# Mutations in a nanobody directed at a HEPN domain-containing protein

The starting design was a 125-residue nanobody (VHH) set against a helical face of a HEPN domain-containing protein from Oscillatoriophycideae, mainly through its CDR1 and CDR3 loops. Every statement about binding was inferred from computed structures, and nothing was measured. Numbering runs sequentially along each chain and follows no antibody scheme.

Target sequence: MTFNWEDYLTLATELFGESSTSSIQEARFRSAISRAYYAAFNQARIFLESRDKVIIPSVNVHKYVISQFQTSLDNRRHKIGNCLLVLRVYRNQADYDPDIIIKNETCQEALVLARRIILSLDNL

Starting nanobody: QVQLVESGGGLVQAGGSLRLSCAASGRLFKYFAMGWFRQAPGKEREFVAAIESDPDNTYYADSVKGRFTISRDNAKNTVYLQMNSLKPEDTAVYYCAAKPDIDDFLEEERAYFYWGQGTQVTVSS

A model of the two together, with the target as the first chain:
Amino acid sequence: MTFNWEDYLTLATELFGESSTSSIQEARFRSAISRAYYAAFNQARIFLESRDKVIIPSVNVHKYVISQFQTSLDNRRHKIGNCLLVLRVYRNQADYDPDIIIKNETCQEALVLARRIILSLDNL
Amino acid sequence: QVQLVESGGGLVQAGGSLRLSCAASGRLFKYFAMGWFRQAPGKEREFVAAIESDPDNTYYADSVKGRFTISRDNAKNTVYLQMNSLKPEDTAVYYCAAKPDIDDFLEEERAYFYWGQGTQVTVSS
Repeated sequence: MTFNWEDYLTLATELFGESSTSSIQEARFRSAISRAYYAAFNQARIFLESRDKVIIPSVNVHKYVISQFQTSLDNRRHKIGNCLLVLRVYRNQADYDPDIIIKNETCQEALVLARRIILSLDNL
Repeated sequence: QVQLVESGGGLVQAGGSLRLSCAASGRLFKYFAMGWFRQAPGKEREFVAAIESDPDNTYYADSVKGRFTISRDNAKNTVYLQMNSLKPEDTAVYYCAAKPDIDDFLEEERAYFYWGQGTQVTVSS
């Protein structure tokens, strides 16, 4: 049985849905953004491996996956790559920047963006 | 995150021209699709124009085609709306908005994540 990376987006949605009353509200937002990114990233990685037959290198995997979409001549793939990069910036802020304030609105945007990336991949 | 500030609104006579600007913050501006919406008193906010991250891809409401031109300058993080041949019907608060450039929902208000505070355009007869 293979892990379904979309379950990370489900988890992110649950973390977001309960955060308004939590004593660790920002930690829940930051975790949700991180899981939303990994859901979209891993779906994009699987797309490259299964449909494009790309061999993903063992280093700089995030940059490689994003660049494969960003440099495509297919406009839809190009947009997916750009949006993965945006979502990765949000993940880096959430995971590593203790001084940035992560608001409800920012978390919601990350969840919506991840969902749209996954849907866009499905329609290719 | 993107912060948006509109400018360039004002009072103008019918037949005149006005150029709205929308200053965006952040290094991610170039990856966003941008839109202009407007809301007249007592009416719902409506789509005016949109531009993809690729400046050559523009979209217009039927009511403004041929009169309005949307453009962007990614080096200045700015979106423009050139409004020519203005009519009293164009009187509204104009809002700049941003969304990730990933789908074809450029005319859908709900697809936009970031919004400016709006700038008033008044066209006198």

In CDR1, Leu28, Tyr31 and Phe32 gathered around target Val86. In CDR3, Ile102 lay against target Ile80, Cys83, Arg116, Ile117 and Ser120, while Phe113 and Tyr114 covered target Glu109. Binder Glu52 and Asp101 formed salt bridges with target Lys79, and binder Asp103 with target Arg116. Each step mutated the baseline, meaning the best design so far, which was initially this one.

## Step 1: Glu52 to Gly

With Glu52 to Gly in CDR2, the nanobody was predicted to bind more weakly, and the baseline stayed. Glycine has no side chain, so the salt bridge to target Lys79 disappeared. Binder Tyr114 also lost its hydrogen bond to target Tyr90. Either loss may have mattered in this particular setting.

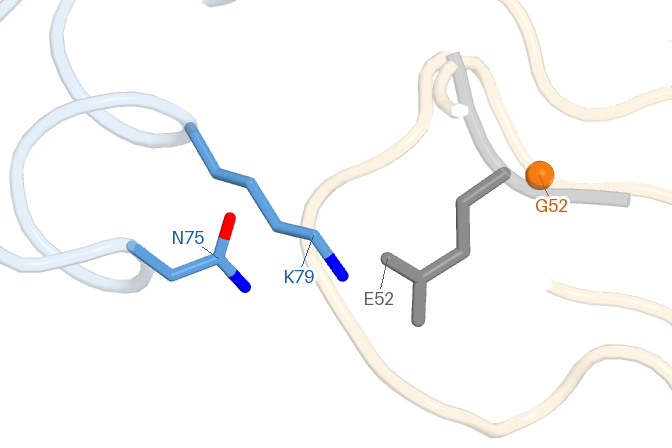
Glu52 to Gly beside target Asn75 and Lys79, with the old side chain in gray, the new in orange and target residues in blue. Each close-up shows one of several predicted models, with close polar atoms joined by dashes; the text counts only contacts that most of the models share.

## Step 2: Phe32 to Asn, Ile102 to Phe, Ala111 to Lys

Phe32 to Asn in CDR1, with Ile102 to Phe and Ala111 to Lys in CDR3, was expected to reduce affinity sharply and was dropped. No reliable pose emerged, so explanations are tentative. Asparagine offered less nonpolar surface to target Val86, phenylalanine may have crowded the isoleucine's site, and lysine put positive charge where alanine had grazed target Arg116.

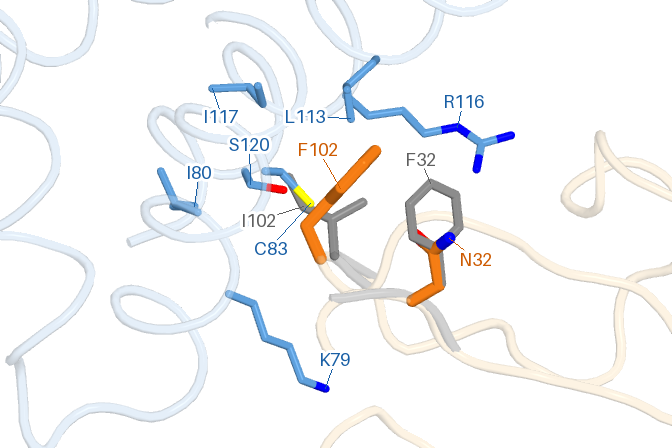
Ile102 to Phe and Phe32 to Asn, laid onto the baseline pose, with target Ile80, Cys83, Arg116 and Ile117.

## Step 3: Phe32 to Tyr, Glu52 to Gly, Ile102 to Leu

The combination of Phe32 to Tyr, Glu52 to Gly and Ile102 to Leu was predicted to bind more tightly and became the baseline. Tyr32 kept target Val86 and added hydrogen bonds to target Tyr90 and Glu109. Leu102 filled much the same nonpolar site as isoleucine, trading target Ser120 for Lys79, while Gly52 again gave up the salt bridge. No single mutation could be credited.

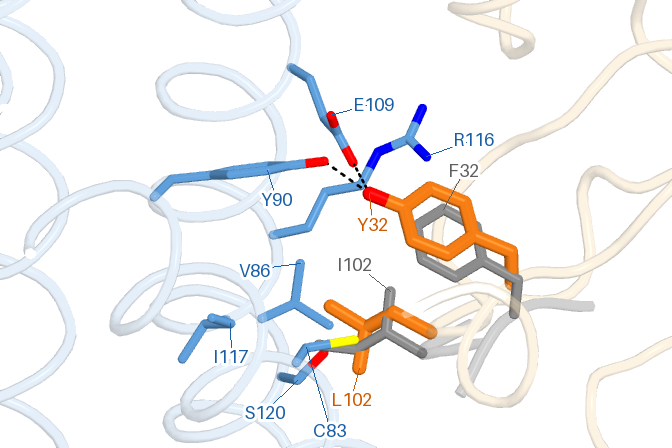
Ile102 to Leu and Phe32 to Tyr, with target Cys83, Val86, Tyr90, Glu109 and Ile117.

## Step 4: Asp103 to Leu, Tyr114 to His

The modelled interface improved with Asp103 to Leu and Tyr114 to His in CDR3, and both were carried forward. Leu103 rested against target Arg116 without the former salt bridge. The smaller His114 kept its packing and hydrogen bond with target Glu109 but no longer reached Glu105 or Thr106. These mostly reduced contacts did not explain the gain.

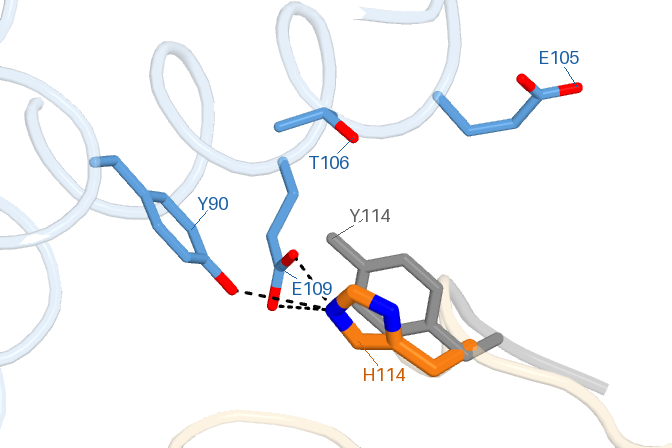
Tyr114 to His, with target Tyr90, Glu105, Thr106 and Glu109.

## Step 5: Tyr31 to Trp, Tyr32 to Ile, Pro100 to Val

Tyr31 to Trp and Tyr32 to Ile in CDR1, with Pro100 to Val in CDR3, gave what was expected to be a much weaker binder, and none was kept. The variant could not be placed with confidence. The tyrosines had covered target Val86, and the proline target Glu109 and Leu113. Reshaping the aromatic pair or loosening the loop could each have spoiled the fit.

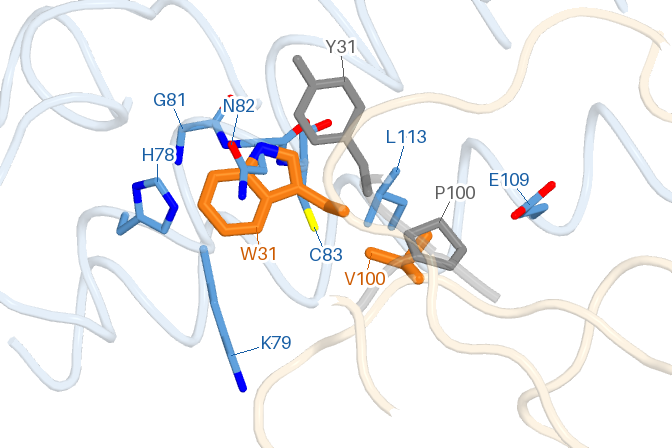
Pro100 to Val and Tyr31 to Trp, superimposed on the baseline pose, with target Asn82, Cys83, Glu109 and Leu113.

## Step 6: His114 to Tyr

Reverting His114 to Tyr alone was expected to reduce affinity, so histidine stayed. Tyrosine kept target Glu109, packed against Glu105 and hydrogen-bonded to Thr106, and binder Tyr32 regained its bond to Glu109. The added contacts did not account for the result, which suggested that histidine had contributed to the gain in step 4.

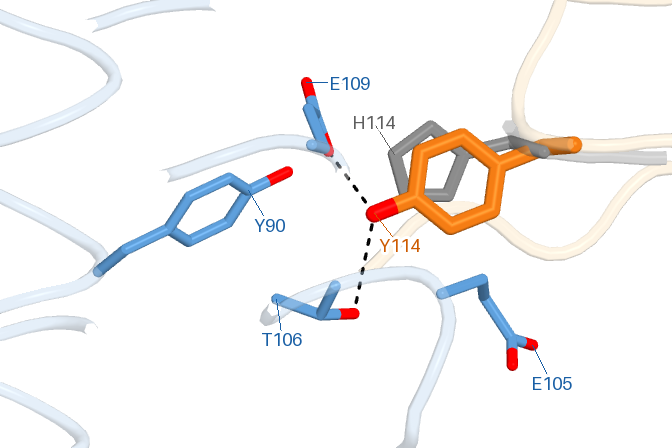
His114 to Tyr, with target Tyr90, Glu105, Thr106 and Glu109.

## Step 7: Leu28 to Arg, Leu102 to Ile, Asp104 to Ala

After Leu28 to Arg in CDR1, with Leu102 to Ile and Asp104 to Ala in CDR3, the modelled interface deteriorated severely, and the baseline held. No dependable pose was found. Arginine brought charge to the nonpolar patch of target Val86 and Val89, a plausible penalty. Isoleucine had been accommodated in the starting design and Asp104 had no stable contact, but neither mutation could be cleared.

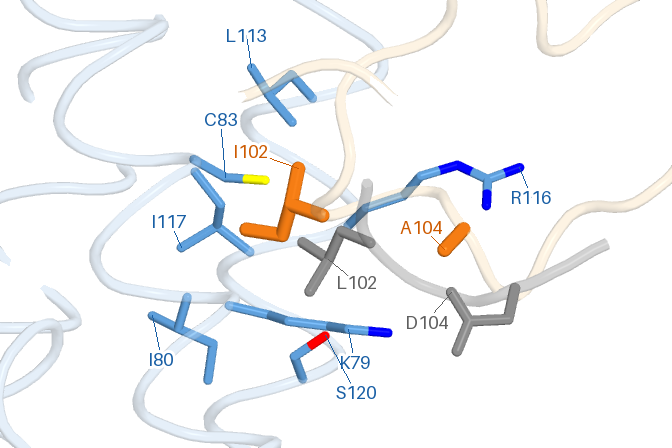
Leu102 to Ile and Asp104 to Ala, overlaid on the baseline pose, with target Lys79, Cys83, Arg116 and Ile117.

## Step 8: Asp104 to Glu, Phe113 to Pro

A CDR3 variant carrying Asp104 to Glu and Phe113 to Pro was predicted to bind more weakly and was set aside. The longer Glu104 reached target Arg116 to form a salt bridge. Pro113, however, touched only target Glu109, whereas phenylalanine had also covered Gln108 and Val112. The lost packing may have outweighed the new charge pair.

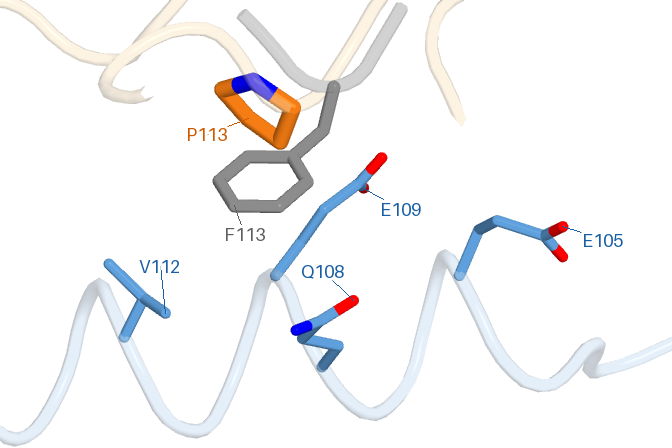
Phe113 to Pro, with target Glu105, Gln108, Glu109 and Val112.

## Step 9: Pro100 to Val, Glu107 to Asn, Phe113 to Leu

Together, Pro100 to Val, Glu107 to Asn and Phe113 to Leu in CDR3 were expected to make a weaker binder and were not retained. Val100 kept target Leu113 but exchanged Glu109 for Val86, and binder position 107 stayed clear of the target. Leu113 of the binder, like proline before it, missed target Val112. Binder Leu102 also lost target Lys79 and Ile117, so the cost may have been shared.

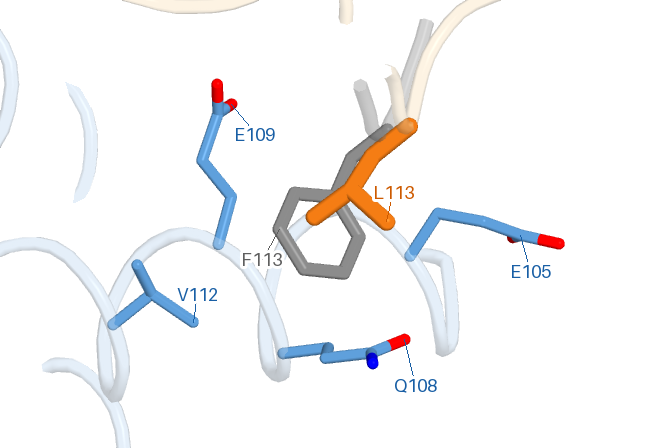
Phe113 to Leu, with target Glu105, Gln108, Glu109 and Val112.

## Step 10: Tyr32 to Phe

Tyr32 to Phe in CDR1 was expected to enhance affinity and entered the baseline. The ring still lay on target Val86, but the hydrogen bond to target Tyr90 went with the hydroxyl. That bond may not have repaid the cost of removing the hydroxyl from water. Tyrosine was therefore a doubtful source of the gain in step 3.

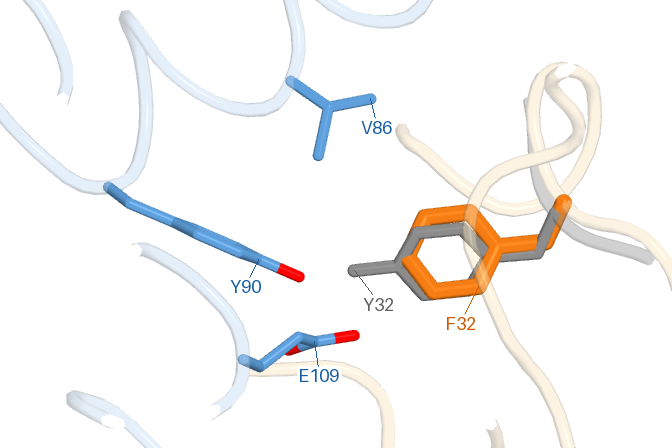
Tyr32 to Phe, with target Val86, Tyr90 and Glu109.

## Step 11: His114 to Tyr

With Phe32 in place, His114 to Tyr was predicted to bind far more weakly, and histidine again remained. Either side chain packed against target Glu109 and hydrogen-bonded to it, so the contacts left this large difference unexplained.

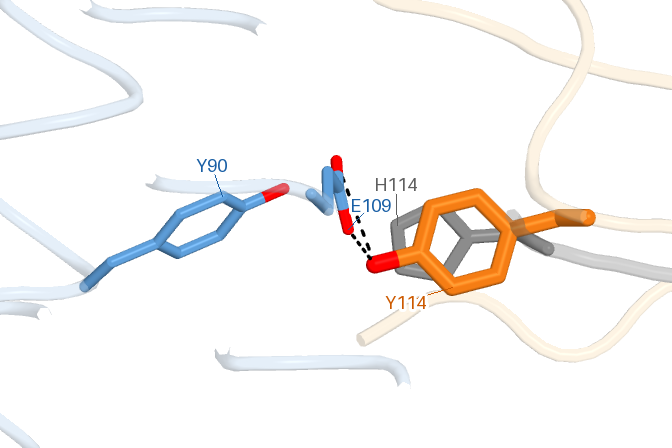
His114 to Tyr, with target Tyr90 and Glu109.

## Step 12: Gly52 to Glu

The modelled interface deteriorated when Gly52 to Glu restored the original CDR2, so glycine was kept. The salt bridge to target Lys79 returned, and binder Leu103 gained packing on target Val112 and Leu113, which did not explain the decline. Since the opposite mutation had also fared worse in step 1, the preference here apparently depended on the rest of the binder.

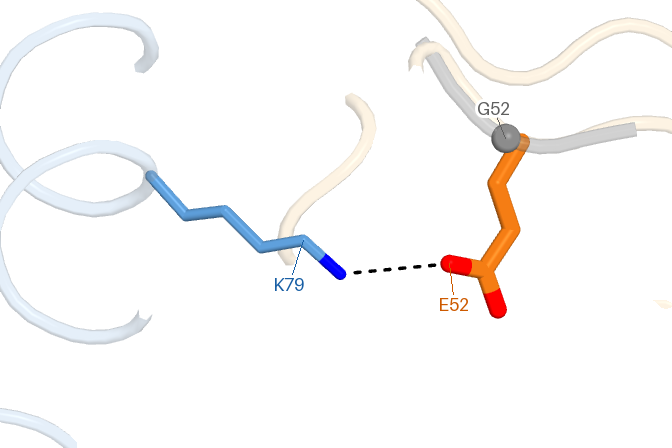
Gly52 to Glu, with target Lys79.

## Step 13: Leu103 to Asp, His114 to Tyr

Leu103 to Asp with His114 to Tyr was expected to reduce affinity greatly, leaving the baseline unchanged. Position 103 traded packing on target Lys79 for a salt bridge to Arg116, and Tyr114 hydrogen-bonded to target Tyr90, Thr106 and Glu109. Tyrosine alone had already caused a large predicted loss, so the aspartate's share was unclear.

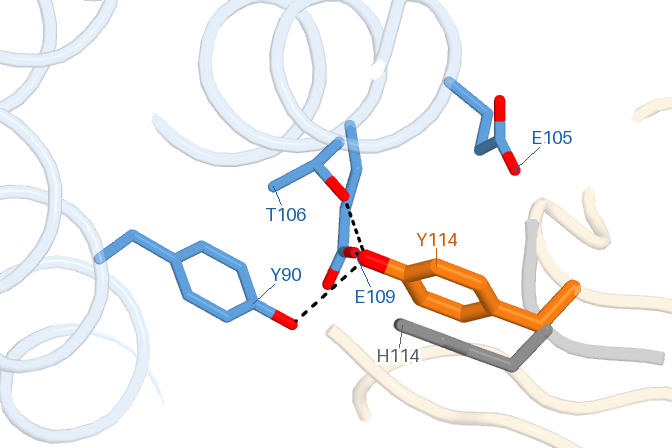
His114 to Tyr, with target Tyr90, Glu105, Thr106 and Glu109.

## Step 14: Leu28 to Gln, Leu103 to Ala, Asp104 to Gln

The variant with Leu28 to Gln, Leu103 to Ala and Asp104 to Gln was predicted to bind much more weakly and was discarded. Polar Gln28 only brushed target Val86 and Val89, and the short Ala103 hardly reached target Lys79. Neutral Gln104 lost the salt bridge that Asp104 made to target Arg116 in this baseline. Any of these losses could have contributed.

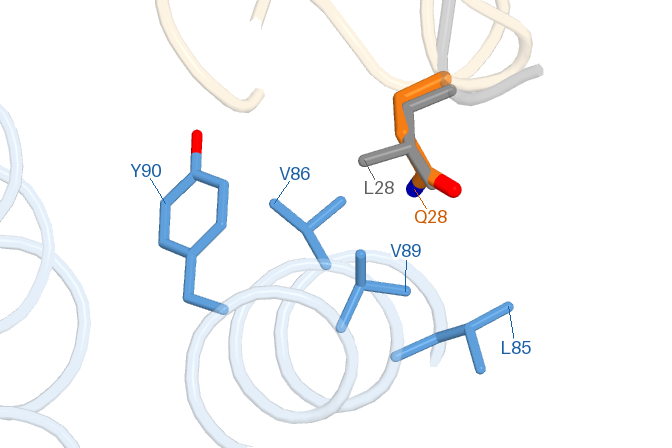
Leu28 to Gln, with target Leu85, Val86, Val89 and Tyr90.

## Step 15: Leu103 to Asp, Arg110 to Lys, His114 to Tyr

Leu103 to Asp, Arg110 to Lys and His114 to Tyr, all in CDR3, yielded a design expected to be a weaker binder, and the baseline stood. Asp103 again left target Lys79 for Arg116, and Tyr114 added a hydrogen bond to target Tyr90. The decline was smaller than in step 13, although neither arginine nor lysine at 110 held a target contact that would explain why.

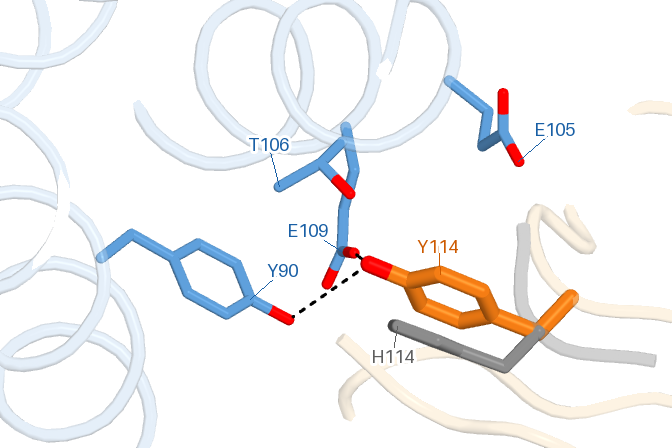
His114 to Tyr, with target Tyr90, Glu105, Thr106 and Glu109.

## Step 16: Phe113 to Arg

On its own, Phe113 to Arg was predicted to weaken binding markedly and was not adopted. Arginine touched target Glu109 without forming a salt bridge and gave up Gln108 and Val112. Binder Leu102 also lost target Lys79 and Ile80. Every replacement of Phe113 had lost Val112, suggesting that the broad ring's packing mattered more than a complementary charge.

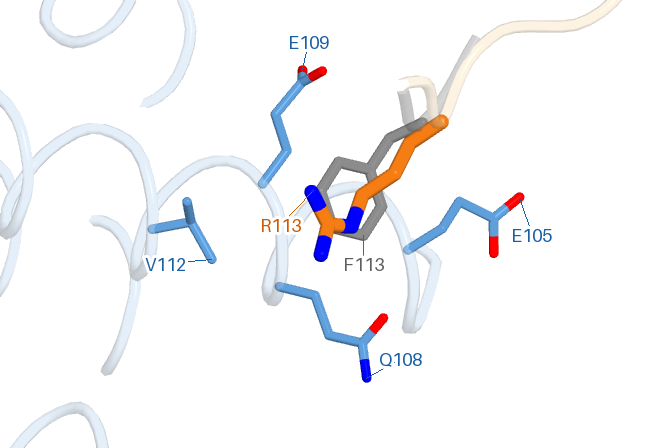
Phe113 to Arg, with target Glu105, Gln108, Glu109 and Val112.

## The resulting design

The best design overall came from step 10 and carried Glu52 to Gly, Ile102 to Leu, Asp103 to Leu and Tyr114 to His. It was predicted to bind far more tightly than the starting nanobody, with a confidently modelled interface.

Resulting nanobody: QVQLVESGGGLVQAGGSLRLSCAASGRLFKYFAMGWFRQAPGKEREFVAAIGSDPDNTYYADSVKGRFTISRDNAKNTVYLQMNSLKPEDTAVYYCAAKPDLLDFLEEERAYFHWGQGTQVTVSS

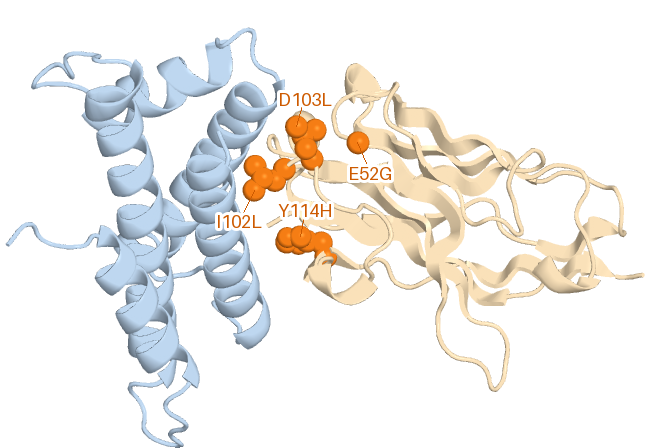
The whole complex, with the target in pale blue, the binder in pale orange and side chains that differ from the start as orange spheres.

## What the predictions favored

The predictions favored nonpolar coverage of the target's helices. Binder Leu28, Tyr31 and Phe32 enclosed target Val86, with phenylalanine preferred to tyrosine at 32. Binder Pro100 lay on target Leu113, and Leu102 filled the site around target Ile80, Cys83 and Ile117, although its benefit was never isolated. The clearest preferences were for binder Phe113 over target Gln108, Glu109 and Val112, and for histidine rather than tyrosine at 114, beside target Glu109.

Target Lys79 and Arg116 were met by the acidic binder residues Asp101 and Asp104, with Ser53 and Leu103 also engaging Lys79. Gly52 was preferred only in the later setting.

The predictions argued against arginine at binder position 113 and, from combined mutations only, against proline or leucine there, polar or charged residues at 28, nonaromatic residues at 32 and replacement of Pro100. Extra hydrogen bonds and salt bridges did not reliably raise predicted affinity.